The target here was a bacterial protein, Endoribonuclease L-PSP, and the sequence shown may be only one domain of it.

Target sequence: MKEIIATPDAPAAIGPYAQAVKVNDMIFVSGQLPYDPKSRQIITGDIGPQTEQVLLNIRSILEEGGAHLDDVVKVTIFMKNLGDFEAMNRVYELFFPNTETSTNLLPARSTVEVSRLPRDVDIEIEAIAIISRDYITPELF

The site poses a mixed chemical problem. Leu56, Leu94, Phe95, Pro97 and Leu105 of the target offer nonpolar surface, which rewards side chains that bury well. Around them sit charged residues of both signs: Arg59 and Arg90 are positive, while Glu52, Glu63, Glu93, Asp70 and Asp71 are negative. A binder had to cover the first group without setting like charges against the second.

The starting binder was a 63-residue protein with two helices, the first rich in arginine.

Starting binder: MRRRSRRRRRRRRRRRRRRELLDALYDIAMDILRIIEEDPGNEEARKAMAATKAAIAAVARMQ

Modelled complex:
């Protein structure tokens, strides 16, 4: 069964698309721009703050759909300039940590350079998550 | 009985607290990244970043 996910805590879907679509235990998150849903402005300048805002938007959408960033299995990153790759990556790894205990939770990833993005932004990220129930509920203990 | 399960309310509170902790750690990490960008040889900042990243990973695993 297909469900539309929408939250005011992420940029509104202005156009013929949803913030995300949920099908069974899979969530497909539309490409997110560095748009702050509170200020209703695009974050510009350094790629770090832009990357942070994009990932916070994805997190908000996933939480509305009943998922977490740990459930993300695939990420696609579209960048205006791959010269920003290392700066983007330093922020990205805050949201997808690569530690001894988290290596198996890292999503698959592609990063590509593009000629232009909507609203002429510097970065857009889309994600696919699979909802998992792999922990014991505390009240059972 | 219709309803607020105590179990559901406890889960919501725990998730909100974890998110609040993560957001505070993200703010700290972004500040440290700015310091490192302005002074790449700052070993104290790099050490603080490593500790902050470890804390983020640990908090992300909390239930």
């Amino acid at each position: 069964m297909k469900e539309i996910i929408a939250t005011p805590d992420a940029p509104a879907a202005i156009g013929p698309y949803a913030q995300a679509v949920k099908v069974n235990d899979m969530i497909f998150v539309s490409g997110q721009l560095p748009y702050d849903p509170k200020s209703r402005q695009i974050i510009t300048g350094d790629i770090g703050p832009q990357t942070e805002q994009v990932l916070l938007n994805i997190r908000s959408i996933l939480e509305e759909g009943g998922a977490h960033l740990d459930d993300v299995v695939k990420v696609t990153i579209f960048m205006k300039n791959l010269g920003d790759f290392e700066a983007m990556n330093r922020v990205y790894e805050l949201f997808f940590p690569n530690t001894e205990t988290s290596t198996n939770l890292l999503p698959a990833r592609s990063t590509v350079e593009v000629s232009r993005l909507p609203r002429d932004v510097d970065i857009e990220i889309e994600a696919i998550a699979i909802i998992s129930r792999d922990y014991i509920t505390p009240e059972l203990f | 009985m219709r309803r607020r399960s105590r179990r559901r309310r406890r889960r919501r509170r725990r998730r909100r607290r974890r998110r609040e902790l993560l957001d505070a750690l993200y703010d700290i990490a972004m500040d440290i990244l700015r310091i490192i960008e302005e002074d790449p040889g700052n070993e104290e900042a790099r050490k603080a970043m490593a500790a902050t990243k470890a804390a983020i990973a640990a908090v992300a695993r909390m239930q």

Structures and outcomes alike were computed by a model, and no experiment has confirmed any of them. Each variant below was built on the current lead, meaning the best design up to that point.

The first variant combined A29G and Q63R. Ala29, on the binder's helix 1, packed on the target's Leu94; Gln63, in the loop at the binder's end, had no lasting contact. Bottom line on A29G with Q63R: improved binding, as predicted, and the pair became the current lead. Arg63 now formed salt bridges with the target's Asp70 and Asp71 and packed on His68 and Tyr135, while Gly29 made little contact with Leu94. A positive charge facing two acids probably helped, though the pair was not tested apart.

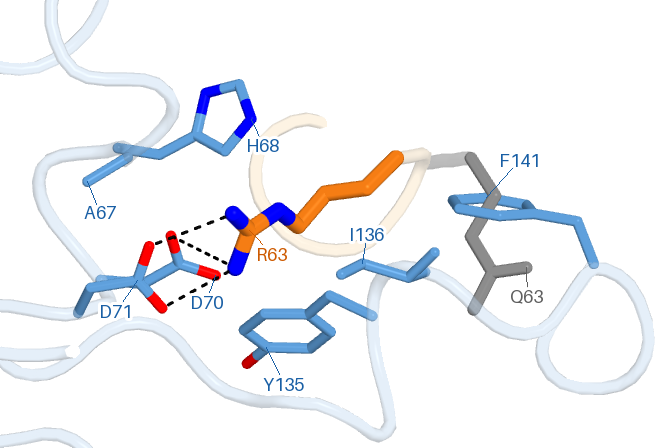
Close-up of Q63R, with the old side chain in gray, the new one in orange and target residues, including His68, Asp70, Asp71 and Tyr135, in blue. Only one of the repeated predictions is pictured each time, with dashes for its possible hydrogen bonds; a bond that most other predictions lack is treated as absent in the text.

Next came R19S with Y26H, both on helix 1. Arg19 packed on the target's Arg59, despite the like charge, and formed a salt bridge with Glu63. Tyr26 packed on Leu56 and Phe95. The predicted effect of R19S and Y26H on binding, judged against the current lead, was a large reduction, so the lead stayed. Ser19 kept only a hydrogen bond to Glu63. His26 hydrogen-bonded to Arg59 and to the backbone of Leu94, and packed on Leu94 and Phe95. Losing the positive charge opposite Glu63 is a likely contributor, but the two substitutions were not separated.

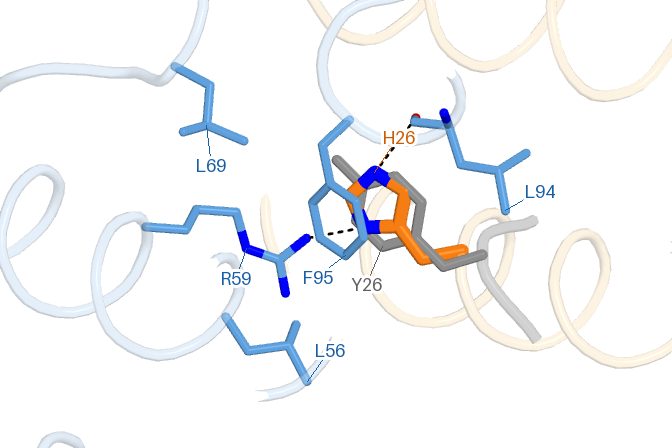
Close-up of Y26H, with target residues Leu56, Arg59, Leu69, Leu94 and Phe95 drawn.

The following variant carried R15Q on helix 1 and A60M on helix 2. In the current lead Arg15 had no lasting contact, and Ala60 only grazed the target's Asp70. After R15Q and A60M, the binder was predicted to show a gain in affinity over the current lead, and it replaced that lead. Gln15 packed on and hydrogen-bonded to His68; Met60 packed on Pro97 and Leu105. A longer nonpolar side chain at 60 could bury more surface, though the gain belongs to the pair.

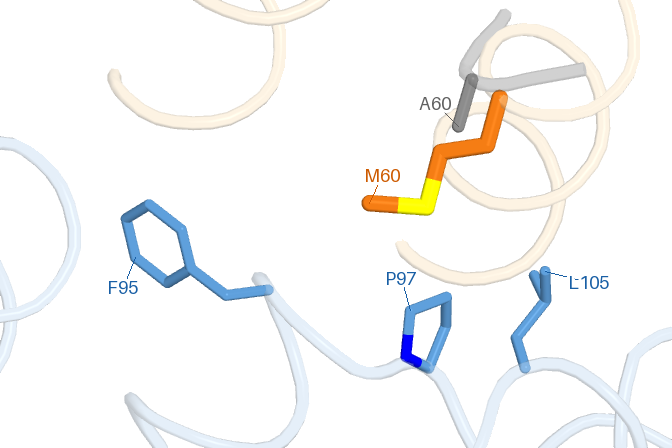
Close-up of A60M, with target residues Phe95, Pro97 and Leu105 drawn.

D27E and A54N were then tried together. Asp27, on helix 1, lay near the target's Glu52, a like charge; Ala54, on helix 2, made slight contact with Thr99. In this model, D27E and A54N appeared to leave the binder no better or worse at binding the target, and the lead was kept. Glu27 had no lasting contact, and Asn54 packed on Thr99. The negative charge at 27 was retained and the new contact at 54 was small, which may be why little changed.

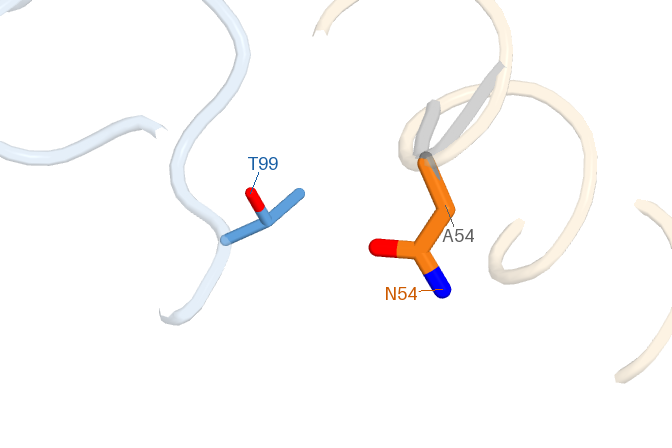
Close-up of A54N, with target residue Thr99 drawn.

Another variant paired K53E with M60L, both on helix 2. Lys53 packed on the target's Glu93 and formed a salt bridge with it; Met60 packed on Pro97 and Leu105. Bottom line on K53E with M60L: poorer predicted binding, and the lead stayed. Glu53 still packed on Glu93, but now as a like charge, and Leu60 kept Pro97 while losing Leu105. Swapping an attraction for a repulsion at 53 is the likelier cause, though the pair was not split.

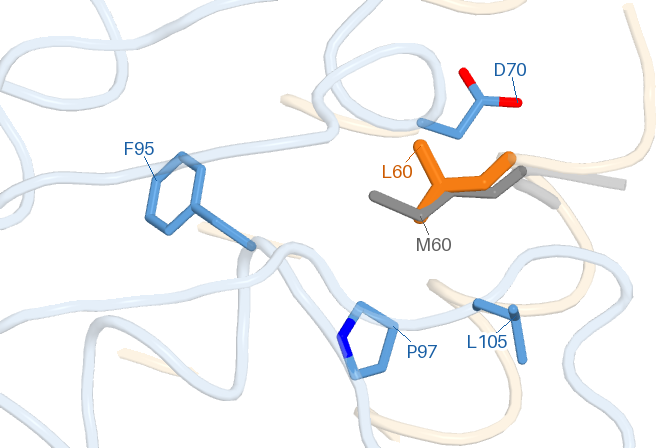
Close-up of M60L, with target residues Asp70, Phe95, Pro97 and Leu105 drawn.

L33Y was combined with M60D. Leu33, on helix 1, packed on the target's Arg90 and Val91; Met60 made the contacts just described. The predicted effect of L33Y and M60D on binding, judged against the current lead, was neutral, and the lead was kept. Tyr33 hydrogen-bonded to Asp46 and to the backbone of Gly48, and packed on both as well as on Ala87, Arg90 and Val91. Asp60 sat near Asp70, a like charge. Gains at 33 may have offset losses at 60, but the pair cannot show this.

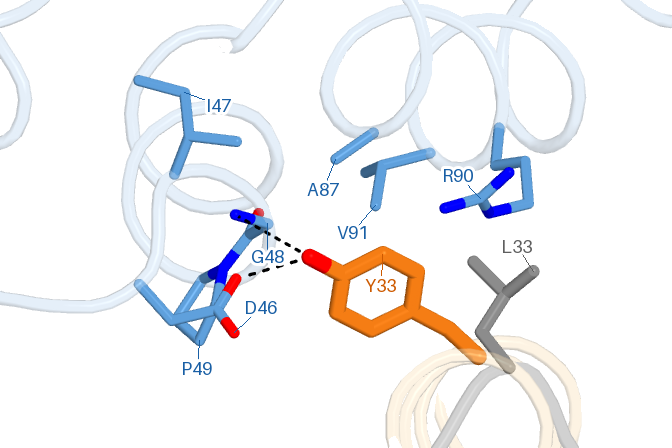
Close-up of L33Y, with target residues including Asp46, Gly48, Ala87, Arg90 and Val91 drawn.

M30E and R61E followed. Met30, on helix 1, packed on the target's Glu52, Val91 and Leu94; Arg61, on helix 2, hydrogen-bonded to Thr101, including its backbone. After M30E and R61E, the binder was predicted to show a large loss in affinity relative to the current lead, which stayed in place. Glu30 lost Val91 and put a like charge beside Glu52, while Glu61 had only faint contact with Thr101 and Leu105. A charged side chain suits the nonpolar part of this spot poorly, a probable reason for some of the loss.

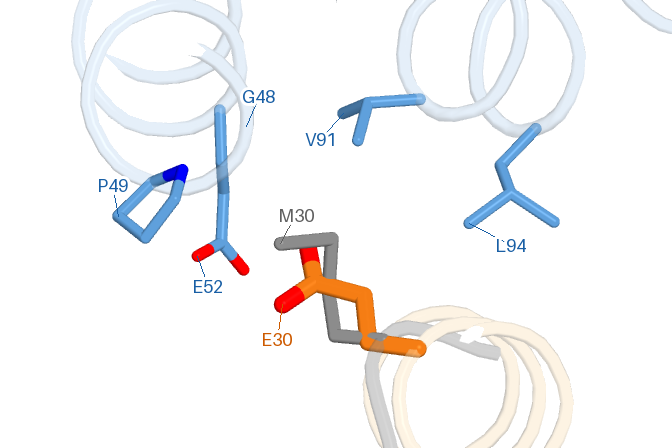
Close-up of M30E, with target residues Gly48, Pro49, Glu52, Val91 and Leu94 drawn.

R18K and D27P both altered helix 1. Arg18 formed a salt bridge with the target's Asp70, and Asp27 lay near Glu52. In this model, R18K and D27P appeared to leave the binder worse at binding the target, so the lead was unchanged. Lys18 kept the salt bridge with Asp70, and Pro27 had no lasting contact. Since proline fits poorly within a helix, D27P is the likelier source of the loss.

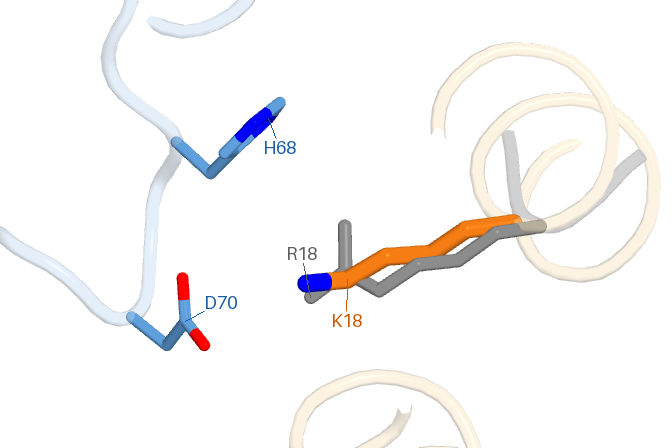
Close-up of R18K, with target residues His68 and Asp70 drawn.

M30S was paired with R61N. Met30 and Arg61 began with the contacts already given, to Glu52, Val91 and Leu94 and to Thr101. Bottom line on M30S with R61N: much poorer predicted binding, and the lead stayed. Ser30 kept only a hydrogen bond to Glu52, and Asn61 one to the backbone of Thr101. The whole pose shifted, and Arg19 lost both Arg59 and Glu63. A small polar side chain cannot replace methionine's nonpolar bulk, which may have loosened the fit.

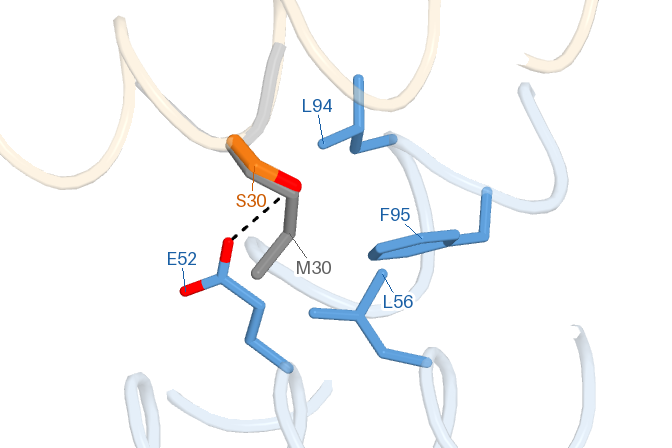
Close-up of M30S, with the old binder laid onto the new pose and target residues Glu52, Leu56, Leu94 and Phe95 drawn.

R19H and R63V changed two arginines. Arg19 packed on the target's Arg59 and paired with Glu63; Arg63 held Asp70 and Asp71 through salt bridges. The predicted effect of R19H and R63V on binding, judged against the current lead, was a large reduction, and the lead remained. His19 hydrogen-bonded to Arg59 and Glu63 and packed on Arg59, while Val63 had no lasting contact. The salt bridges at both positions were gone, a plausible joint cause.

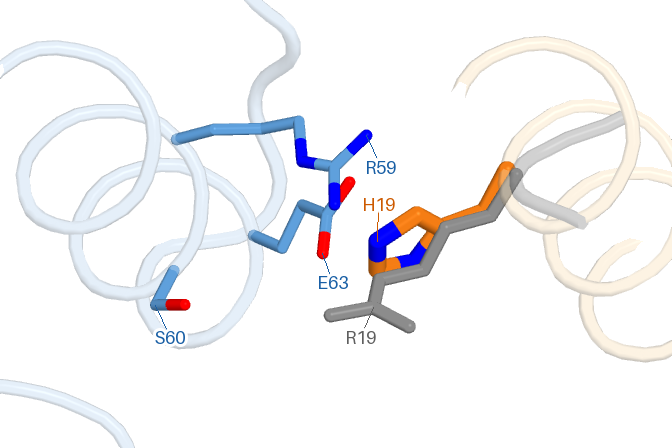
Close-up of R19H, with target residues Arg59, Ser60 and Glu63 drawn.

E37D was tried with M60Q. Glu37, on helix 1, had no lasting contact, and Met60 packed on the target's Pro97 and Leu105. After E37D and M60Q, the binder was predicted to show parity in affinity with the current lead, which was kept. Asp37 formed a salt bridge with Arg90. Gln60 packed on Asp70 and Pro97 and hydrogen-bonded to the backbone of Phe95. New polar contacts may have made up for the lost contact with Leu105.

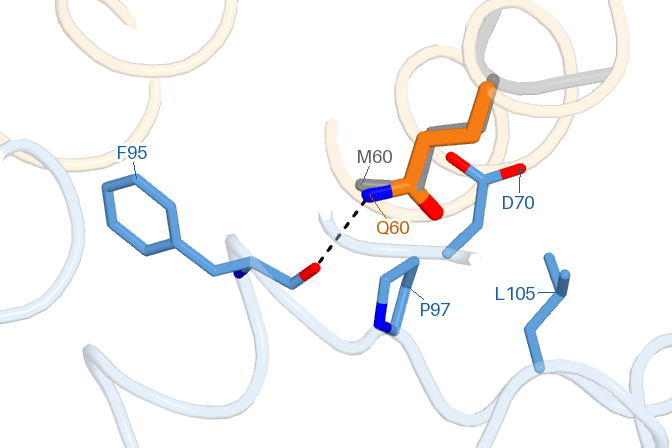
Close-up of M60Q, with target residues Asp70, Phe95, Pro97 and Leu105 drawn.

M30F came with K53M. Met30 packed on the target's Glu52, Val91 and Leu94, and Lys53 held Glu93 by a salt bridge. In this model, M30F and K53M appeared to leave the binder much worse at binding the target, and the lead stayed. Phe30 kept all three contacts and added Phe95; Met53 packed on Glu93, Pro97 and Asn98 but could not form the salt bridge. That lost charge pair may account for part of the drop; the contacts at 30 do not explain it.

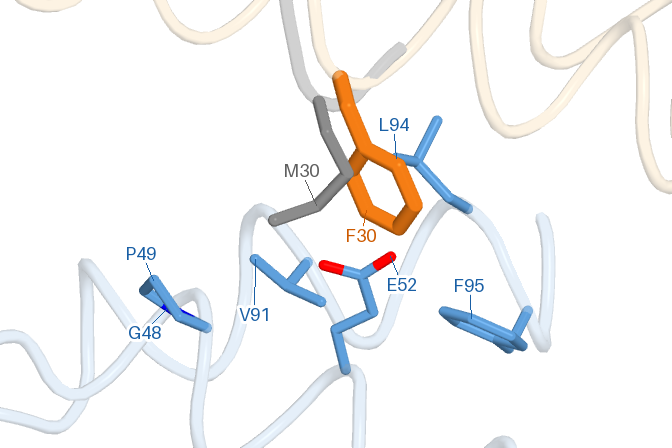
Close-up of M30F, with target residues including Glu52, Val91, Leu94 and Phe95 drawn.

E37D returned, this time with I56Y. Glu37 had no lasting contact, and Ile56, on helix 2, packed on the target's Leu94 and Pro97. Bottom line on E37D with I56Y: much poorer predicted binding, with no change of lead. The model could not place this variant reliably, so its new contacts cannot be read. E37D had also been part of a neutral variant, so suspicion falls on I56Y, perhaps because tyrosine is too large there.

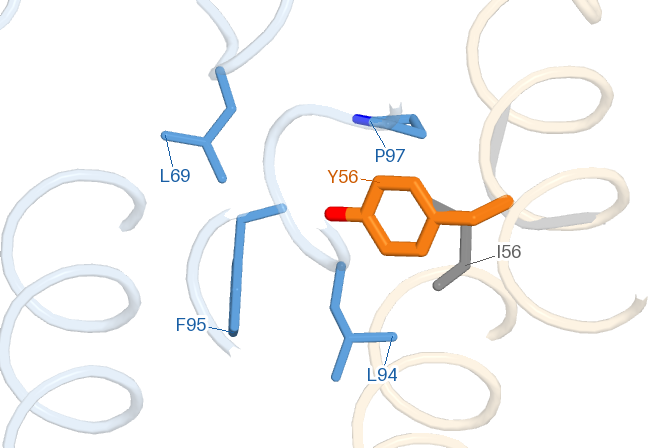
Close-up of I56Y, with the variant laid onto the earlier design's pose and target residues Leu69, Leu94, Phe95 and Pro97 drawn.

I56V and A57M changed neighbors on helix 2. Ile56 packed on the target's Leu94 and Pro97, and Ala57 on Pro97. The predicted effect of I56V and A57M on binding, judged against the current lead, was neutral, so the lead was kept. Val56 kept Pro97 but lost Leu94; Met57 packed on Pro97, Asn98, Thr99 and Leu105. The larger side chain at 57 may have compensated for the smaller one at 56.

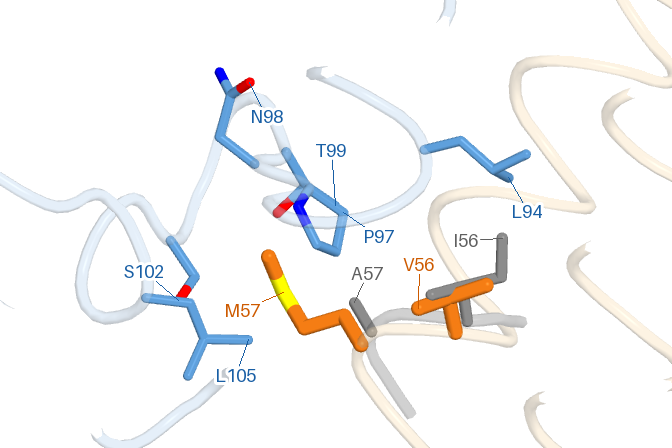
Close-up of A57M and I56V, with target residues including Leu94, Pro97, Asn98, Thr99 and Leu105 drawn.

R19Q and R63L again changed the two arginines that paired with the target's Glu63 and with its Asp70 and Asp71. After R19Q and R63L, the binder was predicted to show a large loss in affinity relative to the current lead, which stayed. Gln19 packed on Arg59 and Glu63 and hydrogen-bonded to Glu63; Leu63 had no lasting contact. Neutral side chains could not restore the salt bridges, the probable reason, with the two positions still unseparated.

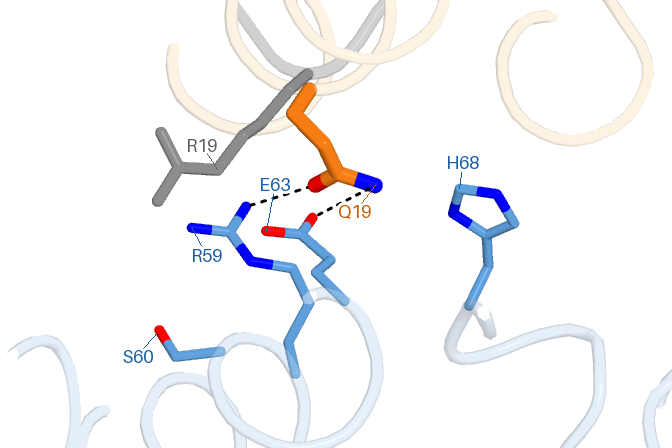
Close-up of R19Q, with target residues Arg59, Ser60, Glu63 and His68 drawn.

R19F was joined by D27A. Arg19 packed on the target's Arg59 and paired with Glu63, and Asp27 lay near Glu52. In this model, R19F and D27A appeared to leave the binder much worse at binding the target, and the lead held. Phe19 packed on Glu63 and His68, and Ala27 had no lasting contact. An aromatic ring at 19 offers no charge to answer Glu63, which probably mattered more than the change at 27.

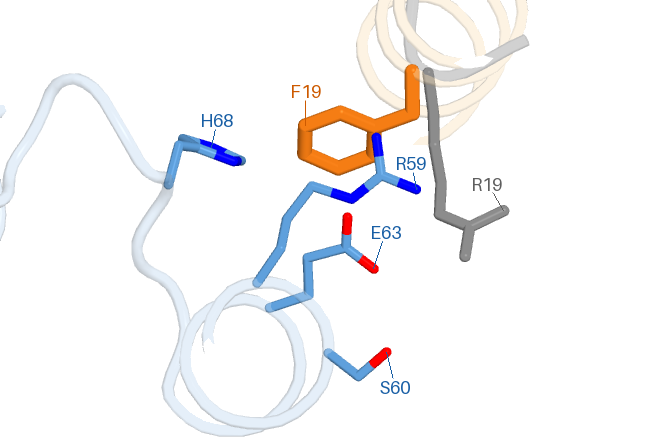
Close-up of R19F, with target residues Arg59, Ser60, Glu63 and His68 drawn.

M30F appeared again, now with M49R. Met30 packed on the target's Glu52, Val91 and Leu94; Met49, on helix 2, packed on Leu94. Bottom line on M30F with M49R: much poorer predicted binding, and the lead was not replaced. Phe30 again touched Glu52, Val91, Leu94 and Phe95. Arg49 gained a salt bridge with Glu93 and a hydrogen bond to the backbone of Arg90, but gave up Leu94. The contacts do not explain so large a loss.

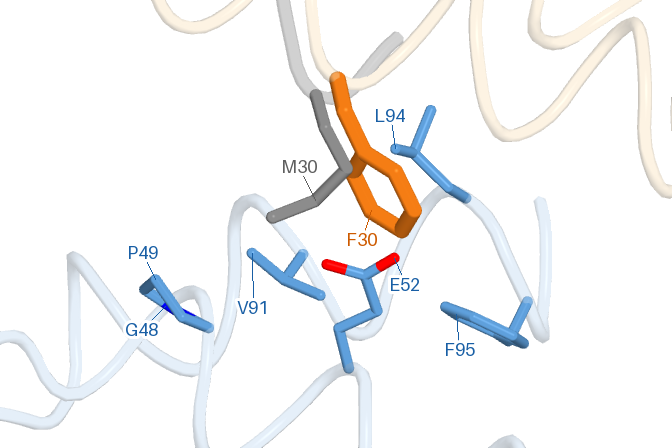
Close-up of M30F, with target residues including Glu52, Val91, Leu94 and Phe95 drawn.

The best design overall was therefore the lead set by R15Q and A60M, which also carried A29G and Q63R. It was predicted to bind far better than the starting binder.

Final binder: MRRRSRRRRRRRRRQRRRRELLDALYDIGMDILRIIEEDPGNEEARKAMAATKAAIAAVMRMR

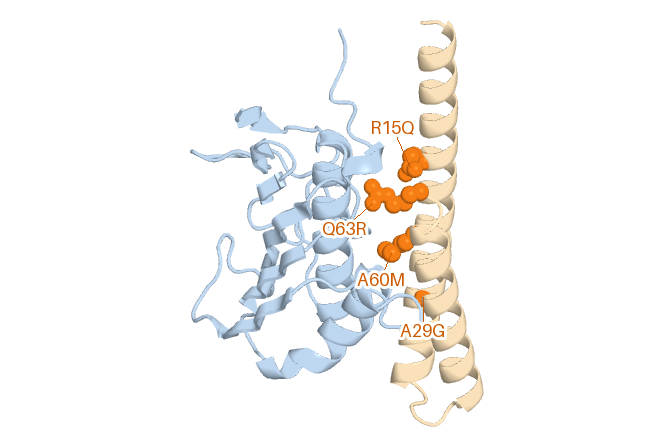
The whole final complex, with the target in pale blue, the binder in pale orange and the side chains that differ from the start as orange spheres.

What this target wants, as far as the predictions go, is a nonpolar core ringed by well-placed charge. Positions 30 and 19 of the binder looked most demanding. The predictions favor methionine at 30, against the target's Val91 and Leu94: glutamate, serine and phenylalanine all appeared in much weaker variants, though always beside a second substitution. They favor arginine at 19, near Arg59 and Glu63, since serine, histidine, glutamine and phenylalanine fared badly there, again always in company.

Positive charge also seemed useful at 63, facing Asp70 and Asp71, and at 53, facing Glu93, though neither was isolated. At 56 a modest nonpolar side chain is favored, with tyrosine a doubtful choice. Position 60 was more forgiving: methionine arrived with a gain, yet aspartate and glutamine each appeared in neutral pairs. Leu33 could become tyrosine in one such pair. The predictions advise against acids beside Glu52 or Glu93 in place of Met30 or Lys53, and against proline within helix 1. Whether any of these designs truly binds remains unknown.